# Mutating an antibody Fv against a DUF4314 domain-containing protein

Target, a DUF4314 domain-containing protein from the Terrabacteria group: MEPFDLNAIEVNVEMDQNDSPVHIVWNDGRVFNIVSRGAVVPCPSKTGPELATVRDVFIAVGHGKTTRRSLICDNGIWSIVSVKK

Starting Fv, numbered sequentially along each chain: VH: QVQLVQSGAEVKKPGASVKVSCKASGYTFTDYYIHWVRQAPGQGLEWVGWIYPDDGGTFYAQKFRGRVTMTRDTSISTAYMELSRLRSDDTAVYYCARQDAEDPDRETGFDPWGRGTLVTVSS VL: QAVLTQPPSVSGAPGQRVTISCTGSSSNIGRDNYVHWYQQLPGTAPKLLIYENNKRPSGVPDRFSGSKSGTSASLAITGLQAEDEADYYCQSYDRSIREVVFGGGTQLTVL

Structure prediction before any mutation:
């Protein structure tokens, strides 16, 4: 399974003590809290023969809103894409 | 109209602390990052850190970590920067500046900036 | 020792084109990080001039333009006017130190 959008943005991901992702650090340094996390699903890698992973996350933004994104980990590199057509 | 109104000039002795305020108006204070940037006389811009007023989260440049504290009071839409153990090379104009946090896919630079607060550290 | 390198000064005559360079590294401009530009008129606060490499805020004339390639960015000013005399700063984000970084600034003189 591949991401919906190939325009992924490389991010840093901060984990809690249980290896659950809690913060996304955007490519401009803004930090977004992860409010909820979907299941981890394997997907084809772009960088090698080993599988990458994808999961939906909901991140907090301004105005008390959340936005849904696909969080991808591919050979140790985190990226994020919009979950839209 | 969107404004950031900063507190007045301060004169301090070495070793003291200073707390600069930045009052926001014309927008929803909790929806935007506030950055602090300083400029020594005749010098360039130097980033100090940011605060996100919604949750009070902060991040400080390594150079200031341990000496700077950023806070906010959402009831009066005001951000604060406190710098302790002042040295003469902390003499600068300290600016606050706003950055949009509403949409991760939109990145704006810093807009607007406050007029700046001159902090002079001298014996 | 600004993280991003700009020429200290540039000059041009009214009506001419000038460019201001901003050179970074693979940890900032070269990491697909955006570049923003600020104009600082004498005795005033900086003002956002260009954001996201090449976008203009409302009220900034189209004679100001920005571009980015590799680890460098450039601000171009065409139709140079006397009121363009100011200091200009580039700004990006450095992913390795997680800090906002500025160029050292460029003083533009209109002759």
């Amino acid at each position: 399974m591949e991401p919906f959008d190939l325009n992924a943005i490389e991010v840093n991901v901060e984990m809690d003590q249980n290896d659950s992702p809690v913060h996304i650090v955007w490519n401009d340094g803004r930090v977004f809290n992860i409010v909820s996390r979907g299941a981890v699903v394997p997907c084809p890698s772009k960088t090698g023969p080993e599988l990458a992973t994808v999961r939906d996350v909901f991140i907090a933004v301004g105005h008390g809103k959340t936005t849904r994104r696909s969080l991808i980990c591919d050979n140790g590199i985190w990226s994020i894409v919009s979950v839209k057509k | 109209q969107v404004q950031l109104v900063q507190s007045g000039a301060e004169v301090k002795k070495p070793g003291a602390s200073v707390k600069v305020s930045c009052k926001a108006s014309g927008y929803t204070f909790t929806d935007y990052y506030i950055h602090w940037v300083r400029q020594a006389p005749g010098q360039g811009l130097e980033w100090v850190g940011w605060i996100y007023p919604d949750d009070g989260g902060t991040f400080y440049a390594q150079k200031f970590r341990g000496r700077v504290t950023m806070t906010r009071d959402t009831s009066i839409s005001t951000a604060y920067m406190e710098l302790s153990r002042l040295r003469s090379d902390d003499t600068a104009v300290y600016y606050c500046a706003r950055q949009d946090a509403e949409d991760p896919d939109r990145e704006t630079g810093f807009d607007p900036w406050g007029r700046g607060t001159l902090v002079t550290v001298s014996s | 020792q600004a993280v991003l390198t700009q020429p200290p000064s540039v000059s041009g005559a009214p009506g001419q084109r000038v460019t201001i360079s901003c050179t970074g590294s693979s940890s900032n401009i070269g990491r697909d990080n955006y570049v923003h530009w600020y104009q600082q008129l004498p005795g005033t606060a900086p003002k956002l001039l260009i954001y996201e490499n090449n976008k203009r805020p409302s009220g900034v004339p189209d004679r100001f333009s920005g571009s980015k390639s590799g680890t460098s960015a450039s601000l171009a000013i065409t139709g140079l006017q006397a009121e363009d005399e100011a200091d200009y700063y580039c700004q990006s984000y450095d992913r390795s130190i997680r800090e906002v970084v500025f160029g050292g600034g460029t003083q533009l003189t209109v002759l």

All structures and binding outcomes here were predicted by computation, and none was measured.

## 1. Heavy-chain Y33H and D105I

Modelling of heavy-chain Y33H with D105I indicated essentially unaltered binding. H33 kept contact with target R30 and reached F32, but lost tyrosine's hydrogen bond to the target V31 backbone. I105 exchanged a salt bridge with target R69 for packing against W26 and R69. Heavy-chain D103 took over that bridge, perhaps compensating. The starting design remained the incumbent.

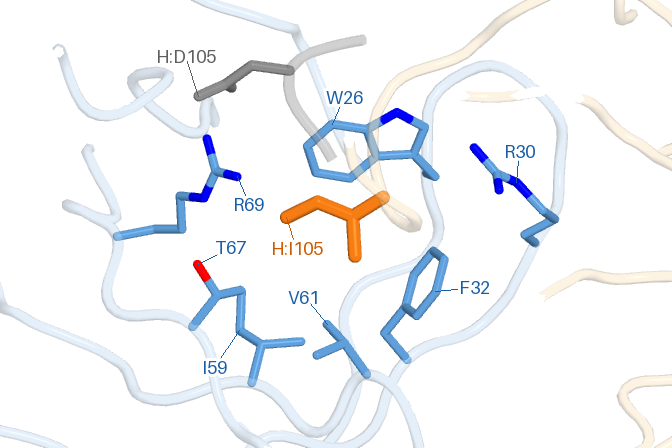
Heavy-chain D105I near target W26 and R69, with the old binder overlaid on the new pose (old side chain gray, new orange, target blue). Each close-up shows one of several predicted models, with close polar atoms joined by dashes; some don't hold up in repeat predictions, and the text doesn't count them.

## 2. Heavy-chain A101F and light-chain R95L

Given heavy-chain A101F and light-chain R95L, the binder was predicted to bind worse. A101 had grazed target R30, F32, V61 and G62, while R95 had hydrogen-bonded to the target E10 backbone. The mutant could not be placed reliably, so crowding by phenylalanine and loss of arginine's bond were only possible explanations.

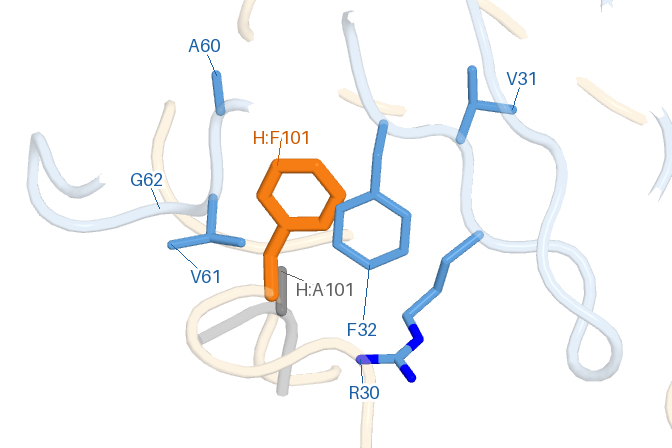
Heavy-chain A101F beside target R30, F32, V61 and G62.

## 3. Heavy-chain Q99Y and E102R

With heavy-chain Q99Y and E102R, predicted affinity rose sharply. Q99 had simply rested against target R30, whereas Y99 lay against both R30 and D28 and hydrogen-bonded to D28. R102 gave up glutamate's hydrogen bond to target H63 and only brushed V61. Tyrosine's reach and hydroxyl seemed the likelier source of the gain, although the mutations were not separated. This mutant became the incumbent.

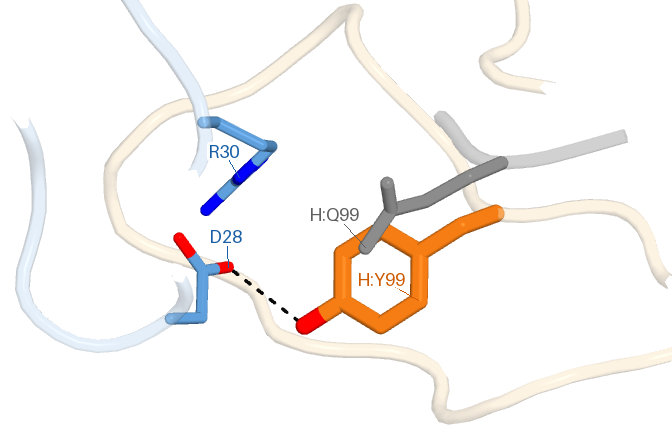
Heavy-chain Q99Y with target D28 and R30.

## 4. Heavy-chain P104G

Binding was computed for heavy-chain P104G, which hurt it badly. Proline had nestled against target W26, F32 and V61, with backbone hydrogen bonds to W26 and R30. No dependable pose emerged for the mutant, but glycine presumably left this hydrophobic patch uncovered and loosened CDR-H3.

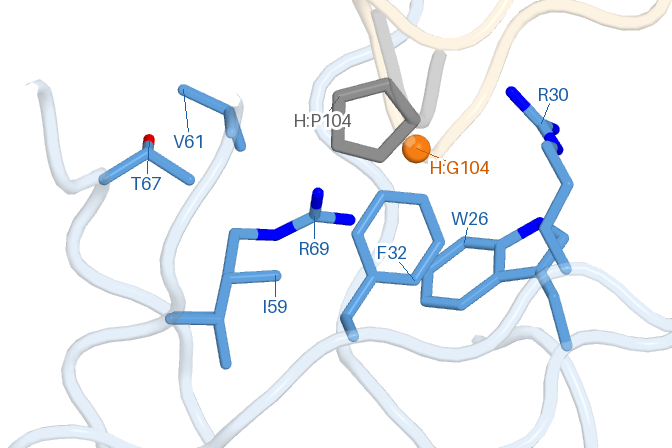
Heavy-chain P104G among target W26, R30, F32 and V61.

## 5. Heavy-chain Y33R, light-chain Y93V and R95N

Heavy-chain Y33R with light-chain Y93V and R95N greatly weakened predicted binding. In the incumbent, Y33 contacted target R30 and V31, Y93 covered target N27, D28 and G29, and R95 formed a salt bridge with target E10. Two aromatic rings and a charge pair disappeared together, and without a trustworthy structure the loss could not be apportioned.

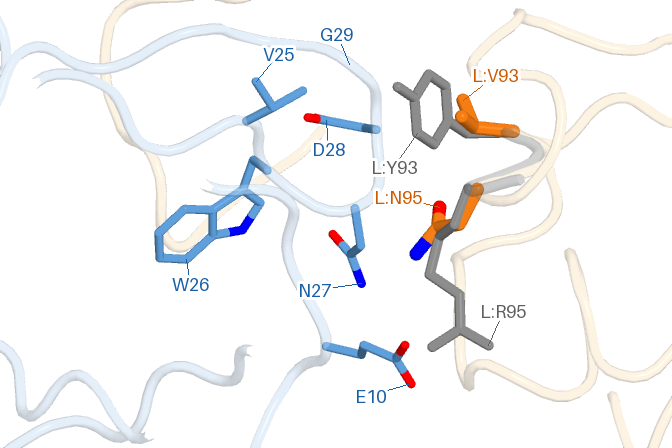
Light-chain R95N and Y93V, overlaid on the earlier pose, near target E10 and N27 to G29.

## 6. Heavy-chain Y99Q and R102E, light-chain Y93F

Modelling of heavy-chain Y99Q and R102E with light-chain Y93F indicated severely impaired binding. The heavy-chain mutations undid mutant 3, removing the tyrosine that had bonded to target D28. That reversal could account for the decline, so little could be concluded about Y93F, especially as the mutant's placement was uncertain.

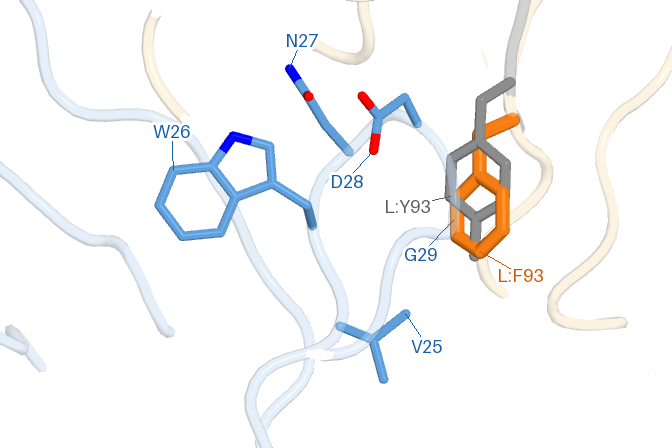
Light-chain Y93F beside target N27, D28 and G29.

## 7. Heavy-chain D31N

Given heavy-chain D31N, the binder was expected to bind about as well as before. Aspartate and asparagine both hydrogen-bonded to target H63, suggesting that this contact did not need a negative charge. Asparagine added some packing against the histidine, but the incumbent was kept.

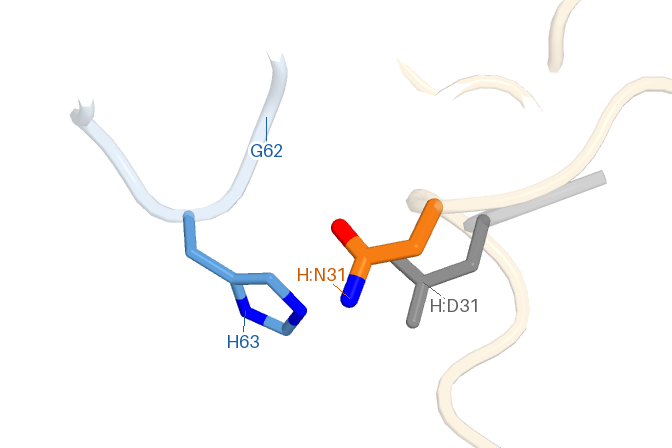
Heavy-chain D31N with target G62 and H63.

## 8. Heavy-chain E107L and light-chain R95H

With heavy-chain E107L and light-chain R95H, computed affinity fell. L107 stayed against target D28 and removed a close pairing of negative charges. H95, however, lost arginine's salt bridge and packing with target E10, making a backbone hydrogen bond to N12 instead. That loss plausibly outweighed any relief of repulsion.

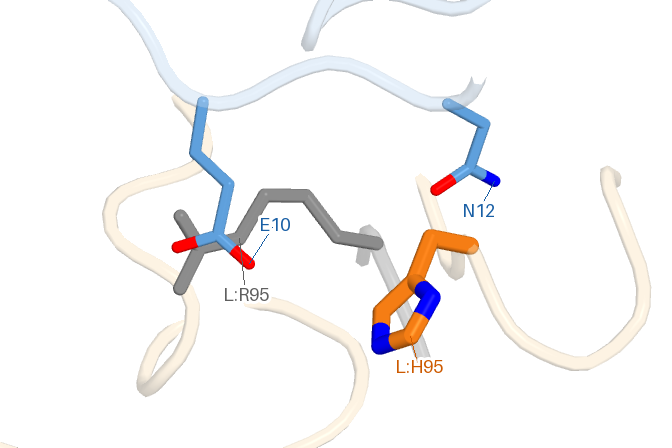
Light-chain R95H with target E10 and N12.

## 9. Heavy-chain R102T, light-chain N33T and Y93F

Binding was modelled for heavy-chain R102T with light-chain N33T and Y93F, which together helped it. T33 settled against target N27, which asparagine had scarcely reached. F93 covered target N27 to G29 as tyrosine had, suggesting that the hydroxyl was dispensable, and T102 remained at the fringe of target V61. No single mutation could be credited, and all three passed into the new incumbent.

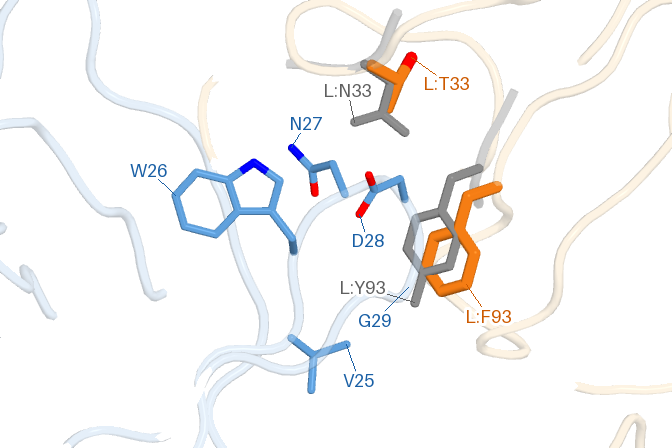
Light-chain Y93F and N33T along target V25 to G29.

## 10. Heavy-chain D31R and D55S, light-chain R95L

Heavy-chain D31R and D55S with light-chain R95L made predicted binding far weaker. In this incumbent, R95 formed a salt bridge with target E10 and hydrogen bonds to N12, N27 and the V11 backbone, none of which a leucine side chain could supply. Heavy-chain R31 also lost the hydrogen bond to target H63, while S55 gave up only a marginal contact with target N33. The broken arginine network seemed the likeliest cause.

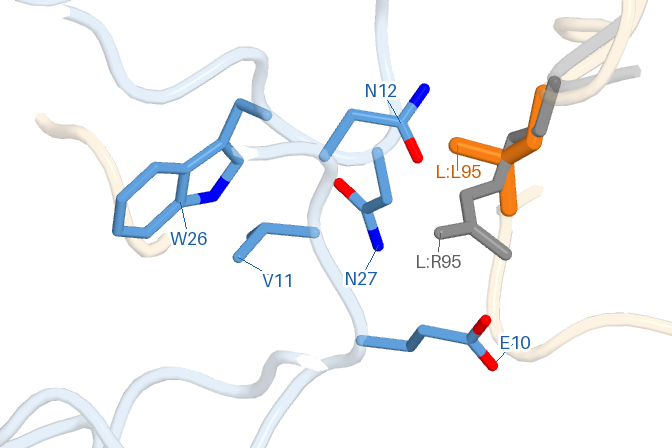
Light-chain R95L near target E10, V11, N12 and N27.

## 11. Heavy-chain W50N and D105Y

Modelling of heavy-chain W50N with D105Y indicated greatly impaired binding. W50 had lain against target V31, whereas the small, polar asparagine made no lasting contact. Y105 hydrogen-bonded to target R69 and S82 but sacrificed the R69 salt bridge. Because mutant 1 had tolerated replacing D105, suspicion fell mainly on the lost tryptophan, although tyrosine's bulk may also have mattered.

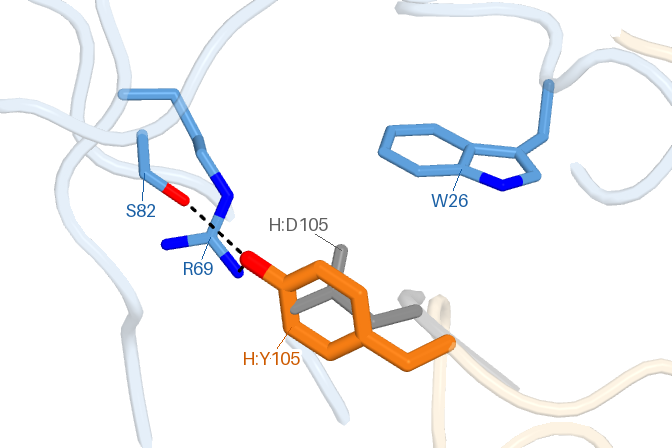
Heavy-chain D105Y with target W26, R69 and S82.

## 12. Heavy-chain E107Q

Given heavy-chain E107Q, the binder was predicted to bind better. Glutamate had held its negative charge close to target D28. Glutamine, similar in size but neutral, preserved that packing and added a hydrogen bond to target N27, which light-chain R95 now also leaned against. Relief of repulsion and the new bond probably both contributed. This mutant became the incumbent.

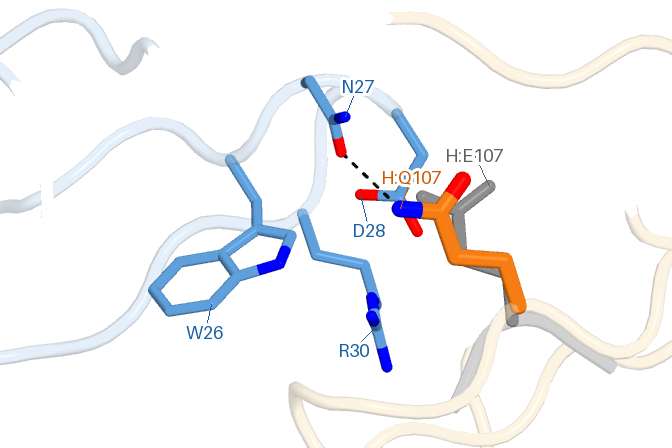
Heavy-chain E107Q beside target N27 and D28.

## 13. Heavy-chain D100N, light-chain F93I and R98F

With heavy-chain D100N and light-chain F93I and R98F, modelled affinity dropped. N100 retained the backbone hydrogen bond to target R30. I93 touched target D28 but no longer covered N27 or G29, and F98 lost the salt bridge to target E14 while lying against N12 and V25. Either light-chain mutation could have explained the decline.

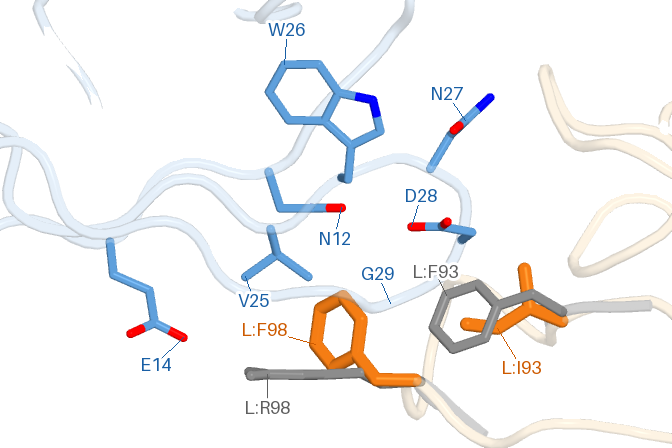
Light-chain F93I and R98F near target N12, E14, V25 and D28.

## 14. Heavy-chain Y33D

Binding was computed for heavy-chain Y33D, which hurt it. Tyrosine had pressed against target R30 and hydrogen-bonded to the V31 backbone. The short aspartate hardly reached R30 and formed no salt bridge. Since histidine had kept the R30 contact in mutant 1, a ring appeared more useful here than a complementary charge.

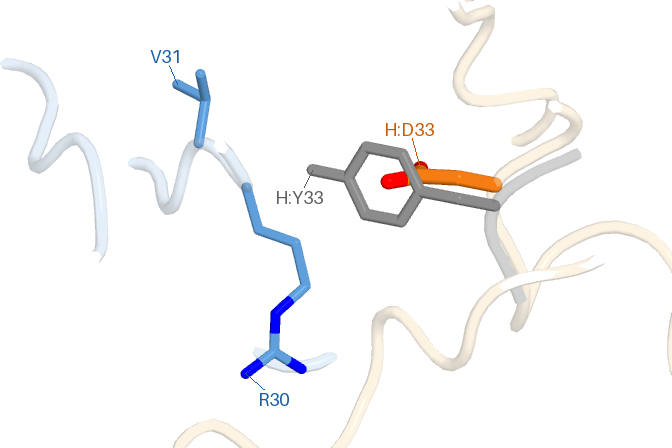
Heavy-chain Y33D with target R30 and V31.

## 15. Heavy-chain Y99T

The predicted effect of heavy-chain Y99T was to weaken binding. Threonine lost both the hydrogen bond to target D28 and the packing against D28 and R30. A new salt bridge between heavy-chain D100 and target R30 did not make up the difference. This single mutation supported the role proposed for tyrosine in mutant 3, and the incumbent stood.

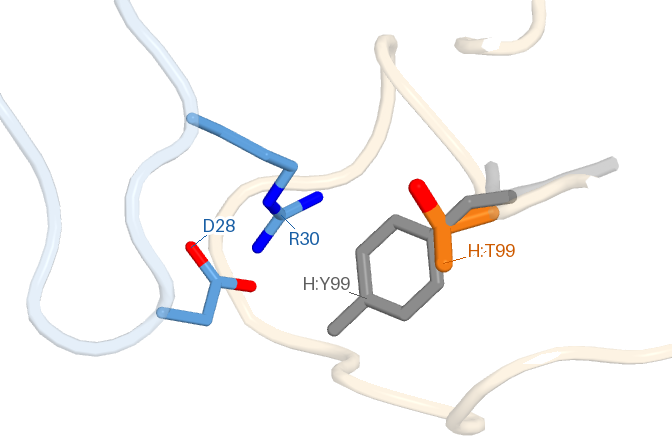
Heavy-chain Y99T with target D28 and R30.

## The final design and the target's preferences

Mutant 12 ranked highest, carrying heavy-chain Q99Y, E102T and E107Q and light-chain N33T and Y93F relative to the start. It was predicted to bind far better than the starting Fv, with moderate confidence in the modelled interface.

Final Fv: VH: QVQLVQSGAEVKKPGASVKVSCKASGYTFTDYYIHWVRQAPGQGLEWVGWIYPDDGGTFYAQKFRGRVTMTRDTSISTAYMELSRLRSDDTAVYYCARYDATDPDRQTGFDPWGRGTLVTVSS VL: QAVLTQPPSVSGAPGQRVTISCTGSSSNIGRDTYVHWYQQLPGTAPKLLIYENNKRPSGVPDRFSGSKSGTSASLAITGLQAEDEADYYCQSFDRSIREVVFGGGTQLTVL

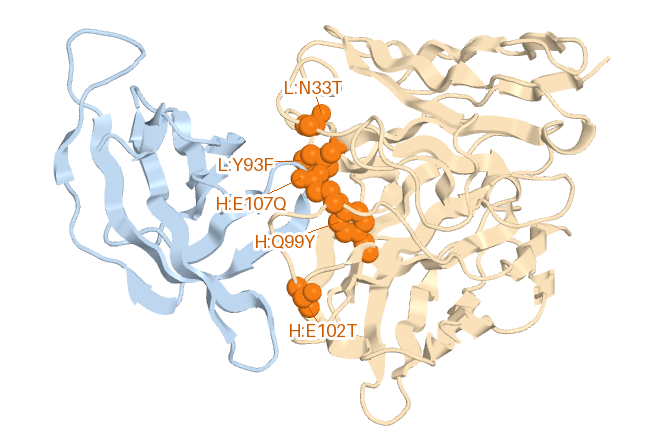
The final complex, with the target pale blue, the binder pale orange and side chains that differ from the start as orange spheres.

The predictions favored aromatic side chains along target N27 to V31: tyrosine at heavy-chain 33 and 99 and, on the evidence of combined mutations, tryptophan at heavy-chain 50 and phenylalanine or tyrosine at light-chain 93. They also favored proline at heavy-chain 104 against target W26, F32 and V61, and neutral glutamine at heavy-chain 107. Arginines at light-chain 95 and 98 appeared to suit target E10 and E14, although neither was mutated alone. Heavy-chain 31 accepted either aspartate or asparagine beside target H63.

The changes to avoid were shrinking the aromatic residues, replacing the proline with glycine, removing those arginines, and placing a negative charge against target D28.